# Side-chain swaps in an antibody Fv against GrpE

The target is the nucleotide exchange factor GrpE.

Target sequence (residues named without a prefix): MSGGTEPPGAASEPDVQAELLEQALSERKALINLCLYAMDRARSSGVVERLEAGLAELGVSAVRPDGERFDPAHHEAGGTQPTEDPALDGLVAETELAGFTDRGLPLRPPIVIVYAS

Starting Fv (heavy chain H: and light chain L:, each numbered sequentially): VH: QITLKESGPTLVKPTQTLTLTCTFSGFPPSRGPRGDSWIRQPPGKALEWLASIAVFGITVNNPSLKSRLTVTKDTSKNQVVLTMTNMDPVDTATYYCARIMGPKNEPEYLDVWGQGTLVTVSS VL: DIQMTQSPSSLSTSVGDRVTITCRASQGISNDLAWYQQKPGKAPKLLIYAASKLQSGVASRFSGSGSGTDFTFTISSLQPEDVATYFCQQSYSDPYTFGQGTKLEIK

A model of the two together, with the target as the first chain:
Amino acid sequence: MSGGTEPPGAASEPDVQAELLEQALSERKALINLCLYAMDRARSSGVVERLEAGLAELGVSAVRPDGERFDPAHHEAGGTQPTEDPALDGLVAETELAGFTDRGLPLRPPIVIVYAS
Amino acid sequence: QITLKESGPTLVKPTQTLTLTCTFSGFPPSRGPRGDSWIRQPPGKALEWLASIAVFGITVNNPSLKSRLTVTKDTSKNQVVLTMTNMDPVDTATYYCARIMGPKNEPEYLDVWGQGTLVTVSS
Amino acid sequence: DIQMTQSPSSLSTSVGDRVTITCRASQGISNDLAWYQQKPGKAPKLLIYAASKLQSGVASRFSGSGSGTDFTFTISSLQPEDVATYFCQQSYSDPYTFGQGTKLEIK
């Protein structure tokens, strides 16, 4: 039987639940980022496809803006590819590393190669 | 062309913490940046990889040194920072930063190196 | 850790000669191997990546071959400016490791 006085600053039941939830969400984000790192370094398209499908089931969706206009607010340029076709200038030629969203919130922008004339 | 330059102290006393900054500048490559690495070379000896930081921030440290190493980056300043604690005379070396390249579906490699900075650890 | 063993440790030969340097990994590393040139007081310079691919701007006299555990670096016709130390490096598994180097000199 513990009849002692509760020390000052002891966390209440709702405070403990909030702390455990915050820790769980932080750990979930860390695990997602490790999966993304593994996908970025994977040399097998099957491994990438499997991880991407699994992440999508959890609400973590890939972003590949191939063929769209480069948007510096949502894309990161990793390089350029020369073109003589003015219609391609400023369009995303290829997604080098996929971007991701988590249930609608951005996790990381895609790294893209942009056409330049 | 992209260039890298190491900056920081050249003389450190034993037990102190070393902080080195790699600043990169110039036009990005056409394909495949994957991150940045720190490598050191003791005088007359082989190169030793210390740590890497991937383009999206995941870090990997050499297991033999991992508790001593922290790598961070500040994309807005084009900087990668190495912190190495508890320096010892055996850590005297030239320290390099280098860019990790690896286009999609290819092995990684270090295509651009900084000039290096000699760090001497002595009392 | 994957040990990278280079052979020979040093080599002295004549301008125009073919130079061969080997690198052996202690376990299979696929083609995750690069070759670097380092001149005294300078940073390493990448020559070959993915075991056999020539880096942009590097002279065509440099070549590499091999996969798995055994790799070869070749200079088809040695030039005076090729005096340097040459290193292999694996990027298959952390920690990335380098060979001990081969010092190349001209007679």
């Amino acid at each position: 039987m513990s009849g002692g006085t509760e020390p000052p600053g002891a966390a209440s039941e709702p405070d403990v639940q909030a702390e455990l939830l915050e820790q769980a969400l932080s750990e979930r984000k860390a695990l997602i980022n490790l999966c993304l790192y593994a996908m970025d370094r994977a040399r097998s398209s099957g491994v990438v496809e499997r991880l991407e499908a699994g992440l999508a089931e959890l609400g973590v969706s890939a972003v590949r803006p191939d063929g769209e206009r480069f948007d510096p607010a949502h894309h990161e340029a990793g390089g350029t590819q020369p073109t003589e076709d003015p219609a391609l200038d400023g369009l995303v030629a290829e997604t080098e590393l996929a971007g991701f969203t988590d249930r609608g919130l951005p996790l990381r922008p895609p790294i893209v190669i942009v056409y330049a004339s | 062309q992209i260039t890298l330059k190491e900056s920081g102290p050249t003389l450190v006393k034993p037990t102190q913490t070393l902080t080195l900054t790699c600043t990169f500048s110039g036009f990005p490559p056409s394909r495949g940046p994957r991150g940045d690495s720190w490598i050191r070379q003791p005088p007359g000896k082989a190169l030793e990889w210390l740590a890497s930081i991937a383009v999206f921030g995941i870090t990997v440290n050499n297991p033999s040194l991992k508790s001593r190493l922290t790598v961070t980056k500040d994309t807005s300043k084009n900087q990668v920072v190495l912190t190495m604690t508890n320096m010892d005379p055996v850590d005297t070396a030239t320290y390099y930063c280098a860019r990790i390249m690896g286009p999609k579906n290819e092995p990684e490699y270090l295509d651009v190196w900084g000039q290096g900075t000699l760090v001497t650890v002595s009392s | 850790d994957i040990q990278m063993t280079q052979s020979p440790s040093s080599l002295s030969t004549s301008v125009g000669d073919r130079v061969t340097i080997t690198c052996r990994a202690s376990q299979g590393i696929s083609n995750d191997l690069a070759w670097y040139q380092q001149k005294p007081g300078k940073a390493p310079k990448l020559l070959i990546y993915a075991a056999s691919k020539l880096q942009s701007g590097v002279a065509s006299r440099f070549s590499g071959s091999g996969s798995g555990t055994d790799f070869t670096f070749t200079i088809s016709s040695l030039q005076p400016e090729d005096v340097a130390t040459y290193f292999c490096q694996q990027s298959y598994s952390d920690p990335y490791t380098f060979g001990q180097g081969t010092k190349l000199e001209i007679k």

All structures and effects on binding described here are computed predictions, not measurements.

1. Problem: H:G102, in CDR-H3, makes no lasting contact with the target. Is binding impaired by H:G102R? Solution: Yes, predicted binding is impaired, and the starting Fv remains the template, the best design so far on which each swap is made. The variant cannot be placed reliably on the target, so no contacts explain the result. The loop may need glycine's small size or flexibility.

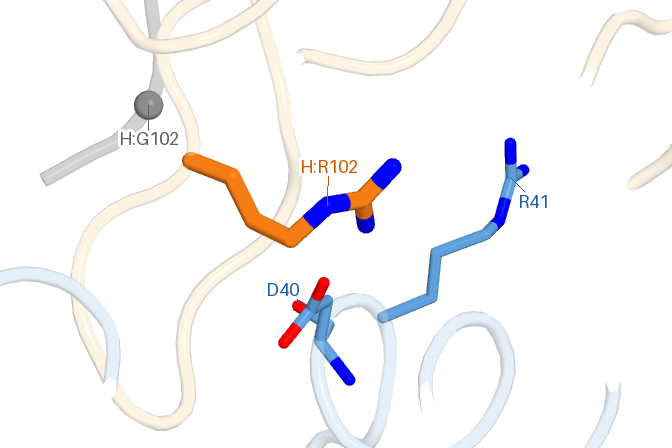
H:G102R near target D40 and R41, with the old side chain in gray, the new one in orange and target residues in blue. Here and below, any dashes link polar atoms that lie close in one sampled model; the description keeps to bonds found in a majority of the models.

2. Problem: L:P95, in CDR-L3, has no steady partner on the target. Is L:P95F harmful or helpful to the complex? Solution: It is predicted to help, and the swap joins the template. The phenylalanine has no steady partner either, but its neighbors change theirs. L:Y96 gives up a hydrogen bond to R41, the L:S91 backbone gains one, and L:D94 now rests against R41 and hydrogen-bonds to Y37. Replacing the rigid proline probably lets the loop settle better against the target helix.

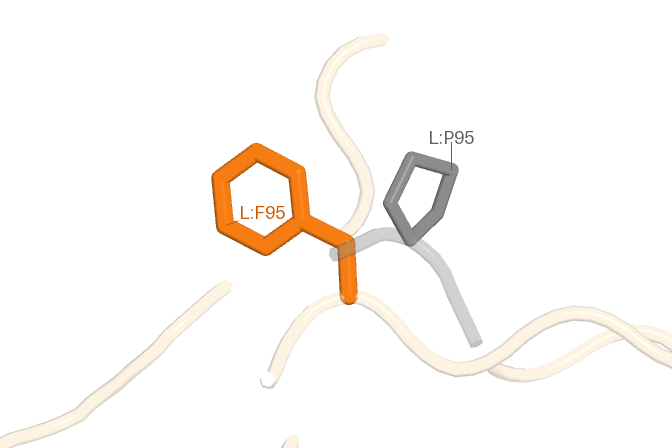
L:P95F, with no target residue close enough to be drawn.

3. Problem: With L:P95F in place, H:G102 still makes no lasting target contact. Relative to this template, is the H:G102R variant a tighter or a looser binder? Solution: It is predicted to be much looser, and the template stands. The arginine hydrogen-bonds to the backbone of D40 and R41, but lies against the like-charged R41. Meanwhile H:R34 loses its hydrogen bond to the D40 backbone, H:A54 leaves Y37, and L:S91 loses its bond to R41. Repulsion and crowding likely outweigh the new bonds.

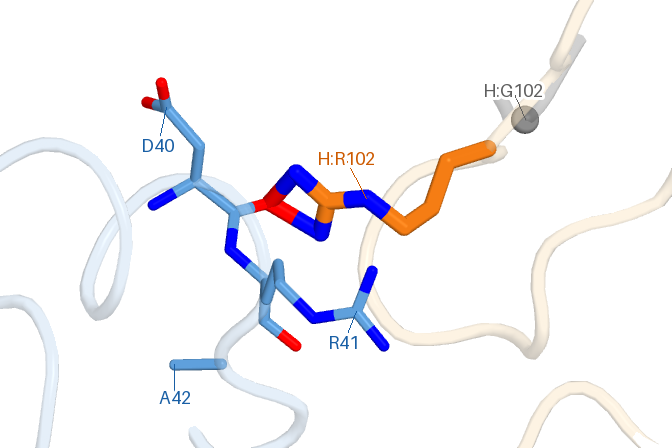
H:G102R with target D40, R41 and A42.

4. Problem: L:S91, in CDR-L3, hydrogen-bonds to R41 through its backbone. Could L:S91Y boost affinity for the target? Solution: No, it is expected to reduce binding sharply, so serine stays. The tyrosine finds no stable contact and the Fv shifts on the target. H:R34 gains a salt bridge to E96, while H:R31 loses its own to E94. Even a backbone contact can depend on side-chain size, and the ring is probably too bulky for the original arrangement.

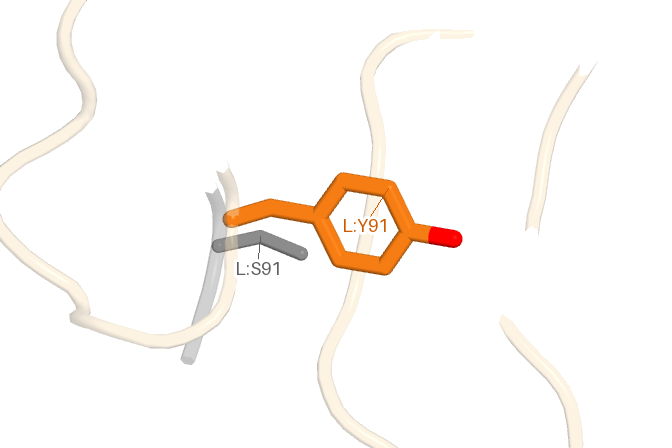
L:S91Y, with no target residue within drawing range.

5. Problem: H:P107, in CDR-H3, grazes R43. What is the effect of H:P107R on affinity? Solution: Computed affinity decreases greatly, and the swap is dropped. The arginine lies against R43 with its charge close to R41, and the Fv moves. A positive charge probably fits poorly beside these target arginines, and losing proline's hold on the loop shape may add to the cost.

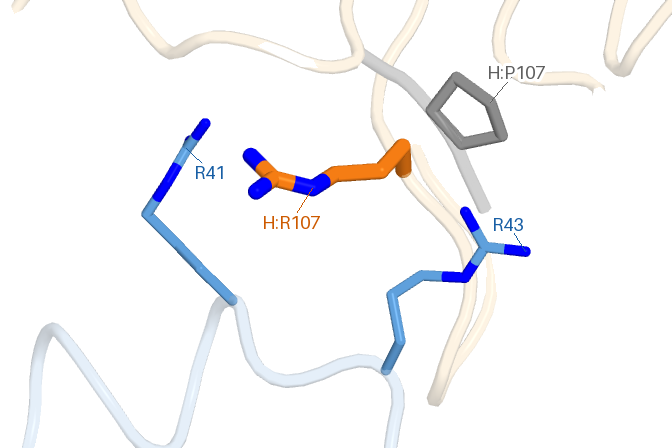
H:P107R with target R41 and R43.

6. Problem: H:G32, in CDR-H1, makes only glancing contact with E96. Is the H:G32S variant worth pursuing for binding? Solution: No, it is predicted to bind far worse, so glycine is kept. The serine holds no steady contact, and the neighboring H:R31 loses its salt bridge to E94. Glycine allows tight turns and close approaches, which this loop may need to present H:R31 to the target.

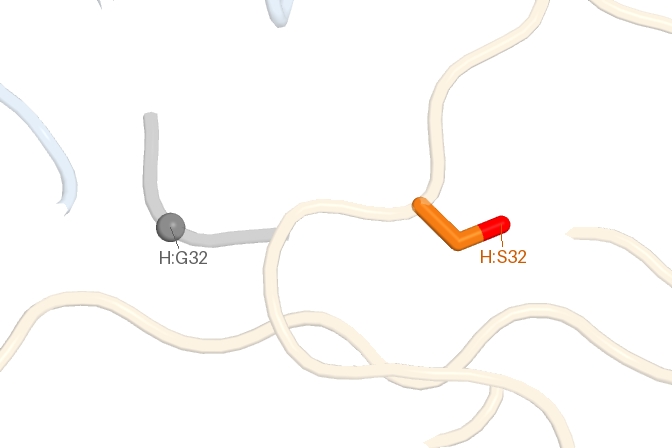
H:G32S, with the old binder laid onto the new pose and no target residue near enough to draw.

7. Problem: H:E108, in CDR-H3, forms a salt bridge with R41. Is binding impaired by H:E108D? Solution: Yes, modelled binding is impaired, and the template keeps glutamate. Aspartate still forms the salt bridge, but the hydrogen bond between the L:S91 backbone and R41 disappears. The shorter acid may draw R41 away from the light chain, which suggests that reach matters here as well as charge.

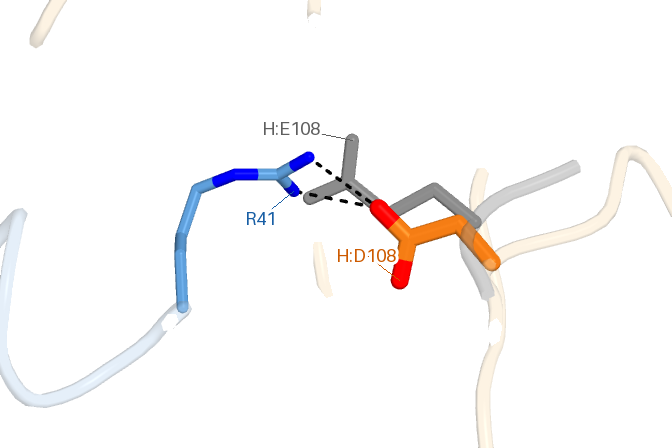
H:E108D with target R41.

8. Problem: H:E106, in CDR-H3, lightly brushes R43. Is H:E106Y harmful or helpful to the complex? Solution: It is predicted to be harmful and is not carried forward. Tyrosine brushes R43 just as lightly, so the contacts do not explain the loss. One possibility is that glutamate offers a longer-range attraction to the target's arginines that a neutral ring cannot supply.

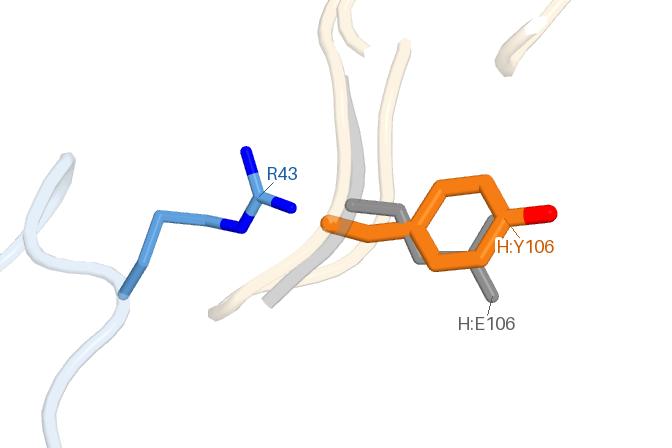
H:E106Y with target R43.

9. Problem: H:R31, in CDR-H1, forms a salt bridge with E94, hydrogen-bonds to Q81 and rests on I113. Relative to the template, is the H:R31K variant a tighter or a looser binder? Solution: Neither; predicted affinity roughly matches the template's, and arginine stays. Lysine keeps the salt bridge but not the contacts with Q81 and I113, and H:R34 loses its bond to the D40 backbone. The charge pairing with E94 therefore seems to be the main contribution of this position.

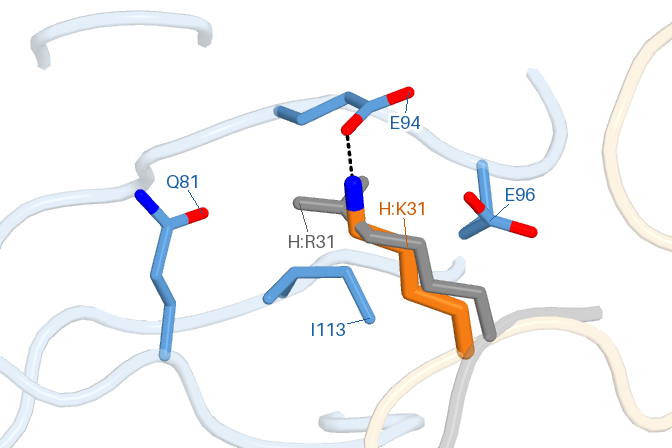
H:R31K with target Q81, E94, E96 and I113.

10. Problem: L:Y92, in CDR-L3, only just reaches R41. Could L:Y92P boost affinity for the target? Solution: No, it is expected to reduce binding severely, and the template is unchanged. No dependable arrangement of the complex emerges, so the reason is uncertain. Proline restricts the backbone and removes an amide hydrogen, which could distort the loop that brings L:S91 and L:D94 to the target.

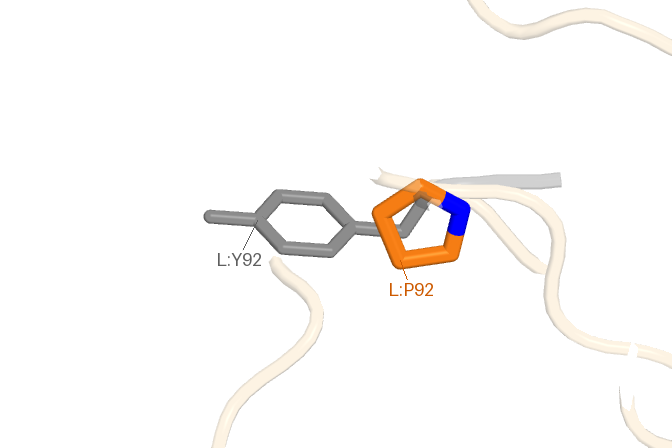
L:Y92P, with no target residue close enough to appear.

11. Problem: H:M101, in CDR-H3, has no consistent contact with the target. What is the effect of H:M101F on affinity? Solution: Computed affinity decreases, so methionine is retained. Phenylalanine also fails to engage the target, although H:F27 now settles against T80. That added contact does not account for the loss. The stiffer ring may disturb packing among the Fv's own loops.

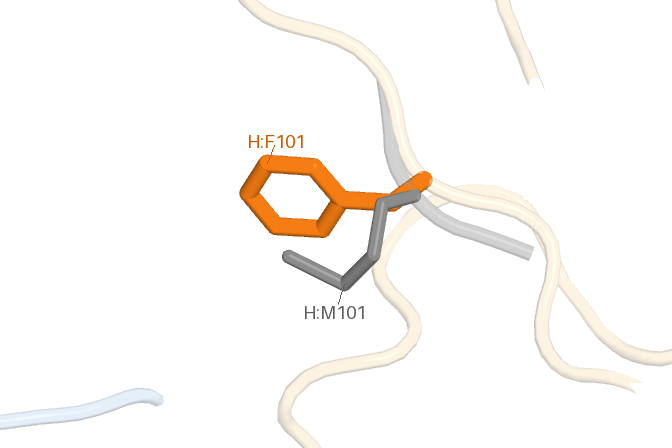
H:M101F, with no target residue near enough to show.

12. Problem: H:F56, in CDR-H2, nestles against L97, R108 and I111 on the target's strands. Is the H:F56Y variant worth pursuing for binding? Solution: Yes, it is predicted to bind better, and the swap joins L:P95F in the template. Tyrosine preserves the ring's packing and adds a hydrogen bond to the P109 backbone. The gain probably comes from the hydroxyl finding a polar partner at the edge of a largely nonpolar patch.

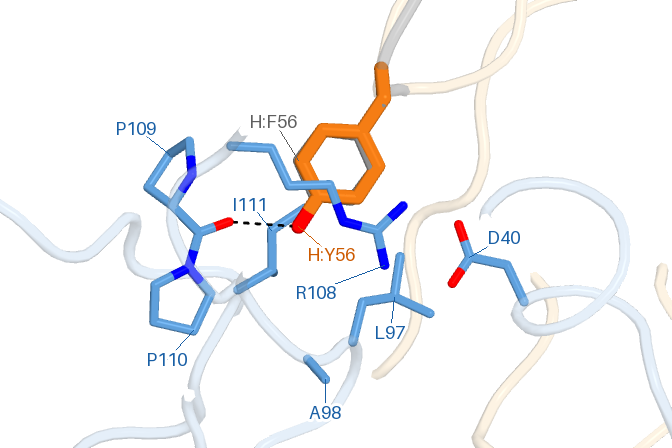
H:F56Y with target D40, L97, A98, R108, P109, P110 and I111.

13. Problem: H:P33, in CDR-H1, has a marginal contact with G78. Is binding impaired by H:P33A? Solution: Not at all; predicted binding is enhanced, and the swap enters the template. Alanine makes no steady target contact, so direct interactions do not explain the gain. Removing proline may let the surrounding loop sit more comfortably against E94 and E96.

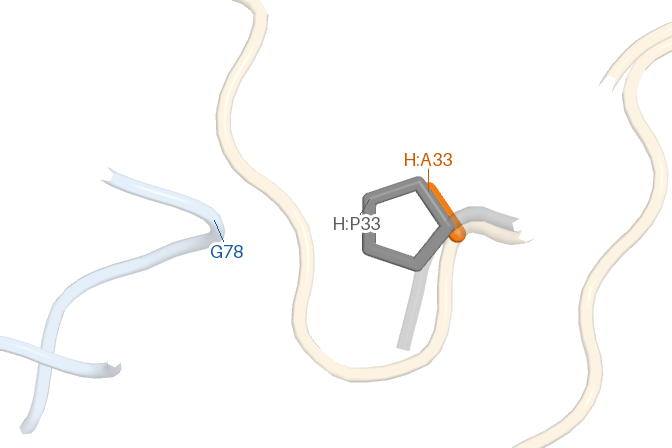
H:P33A with target G78.

14. Problem: H:Y56 lies against L97, R108 and I111 and hydrogen-bonds to the P109 backbone. Is H:Y56E harmful or helpful to the complex? Solution: It is predicted to be very harmful, and tyrosine stays. The glutamate sits at the target helix instead, touching N33, L36 and Y37 and hydrogen-bonding to N33 through its own backbone. It forms a salt bridge with R41 but comes close to the like-charged D40. H:V55 leaves I111, and the hydrogen bonds from H:R31 to Q81 and from the H:G32 backbone to E96 are lost. The new contacts apparently cannot replace an aromatic anchor on the strands.

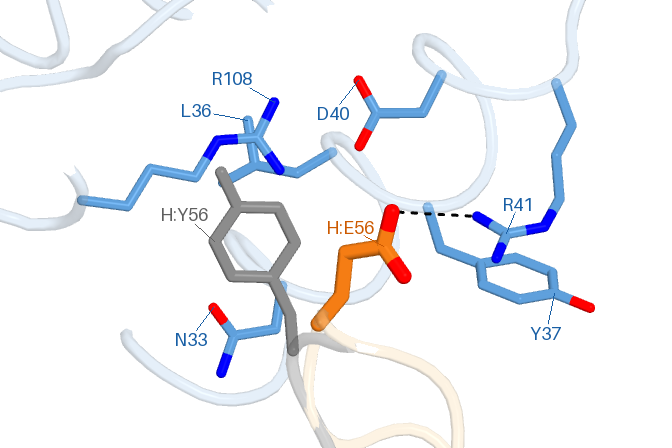
H:Y56E, with the old binder laid onto the new pose, beside target N33, L36, Y37, D40, R41 and R108.

The best design combines L:P95F/H:F56Y/H:P33A. It is predicted to bind far better than the starting Fv, and its interface is modelled with confidence.

Final sequence: VH: QITLKESGPTLVKPTQTLTLTCTFSGFPPSRGARGDSWIRQPPGKALEWLASIAVYGITVNNPSLKSRLTVTKDTSKNQVVLTMTNMDPVDTATYYCARIMGPKNEPEYLDVWGQGTLVTVSS VL: DIQMTQSPSSLSTSVGDRVTITCRASQGISNDLAWYQQKPGKAPKLLIYAASKLQSGVASRFSGSGSGTDFTFTISSLQPEDVATYFCQQSYSDFYTFGQGTKLEIK

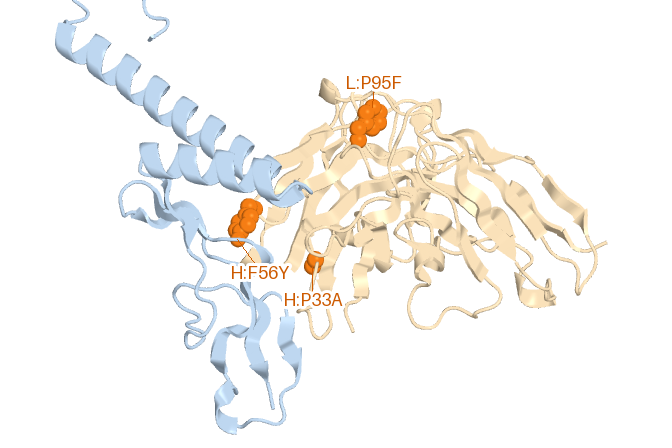
The whole final complex, with the target in pale blue, the binder in pale orange and the side chains changed by L:P95F/H:F56Y/H:P33A as orange spheres.

On the target's strands, the predictions favor an aromatic ring at H:56 against L97, R108 and I111, preferably a tyrosine that can also bond to the P109 backbone. H:V55 adds packing on I111. Positive side chains meet the nearby acids: H:R34 pairs with E96, and either arginine or lysine at H:31 pairs with E94.

Along the helix and the loop after it, the predictions favor nonpolar packing around Y37 and acidic or polar partners for the arginines. H:A54 and H:I58 rest on Y37, H:I58 also touches N33, and L:D94 hydrogen-bonds to Y37. R41 is held by the L:S91 backbone and by H:E108, where glutamate is preferred to aspartate. R43 is met by L:N31, L:D32 and H:P107.

Positions with little direct contact matter too, probably through loop shape: the predictions favor alanine at H:33 and phenylalanine at L:95 over proline, and keeping glycine at H:32 and H:102. They disfavor arginine near R41 at H:102 or H:107, aromatic rings at L:91, H:101 or H:106, proline at L:92, and an acid in place of the ring at H:56.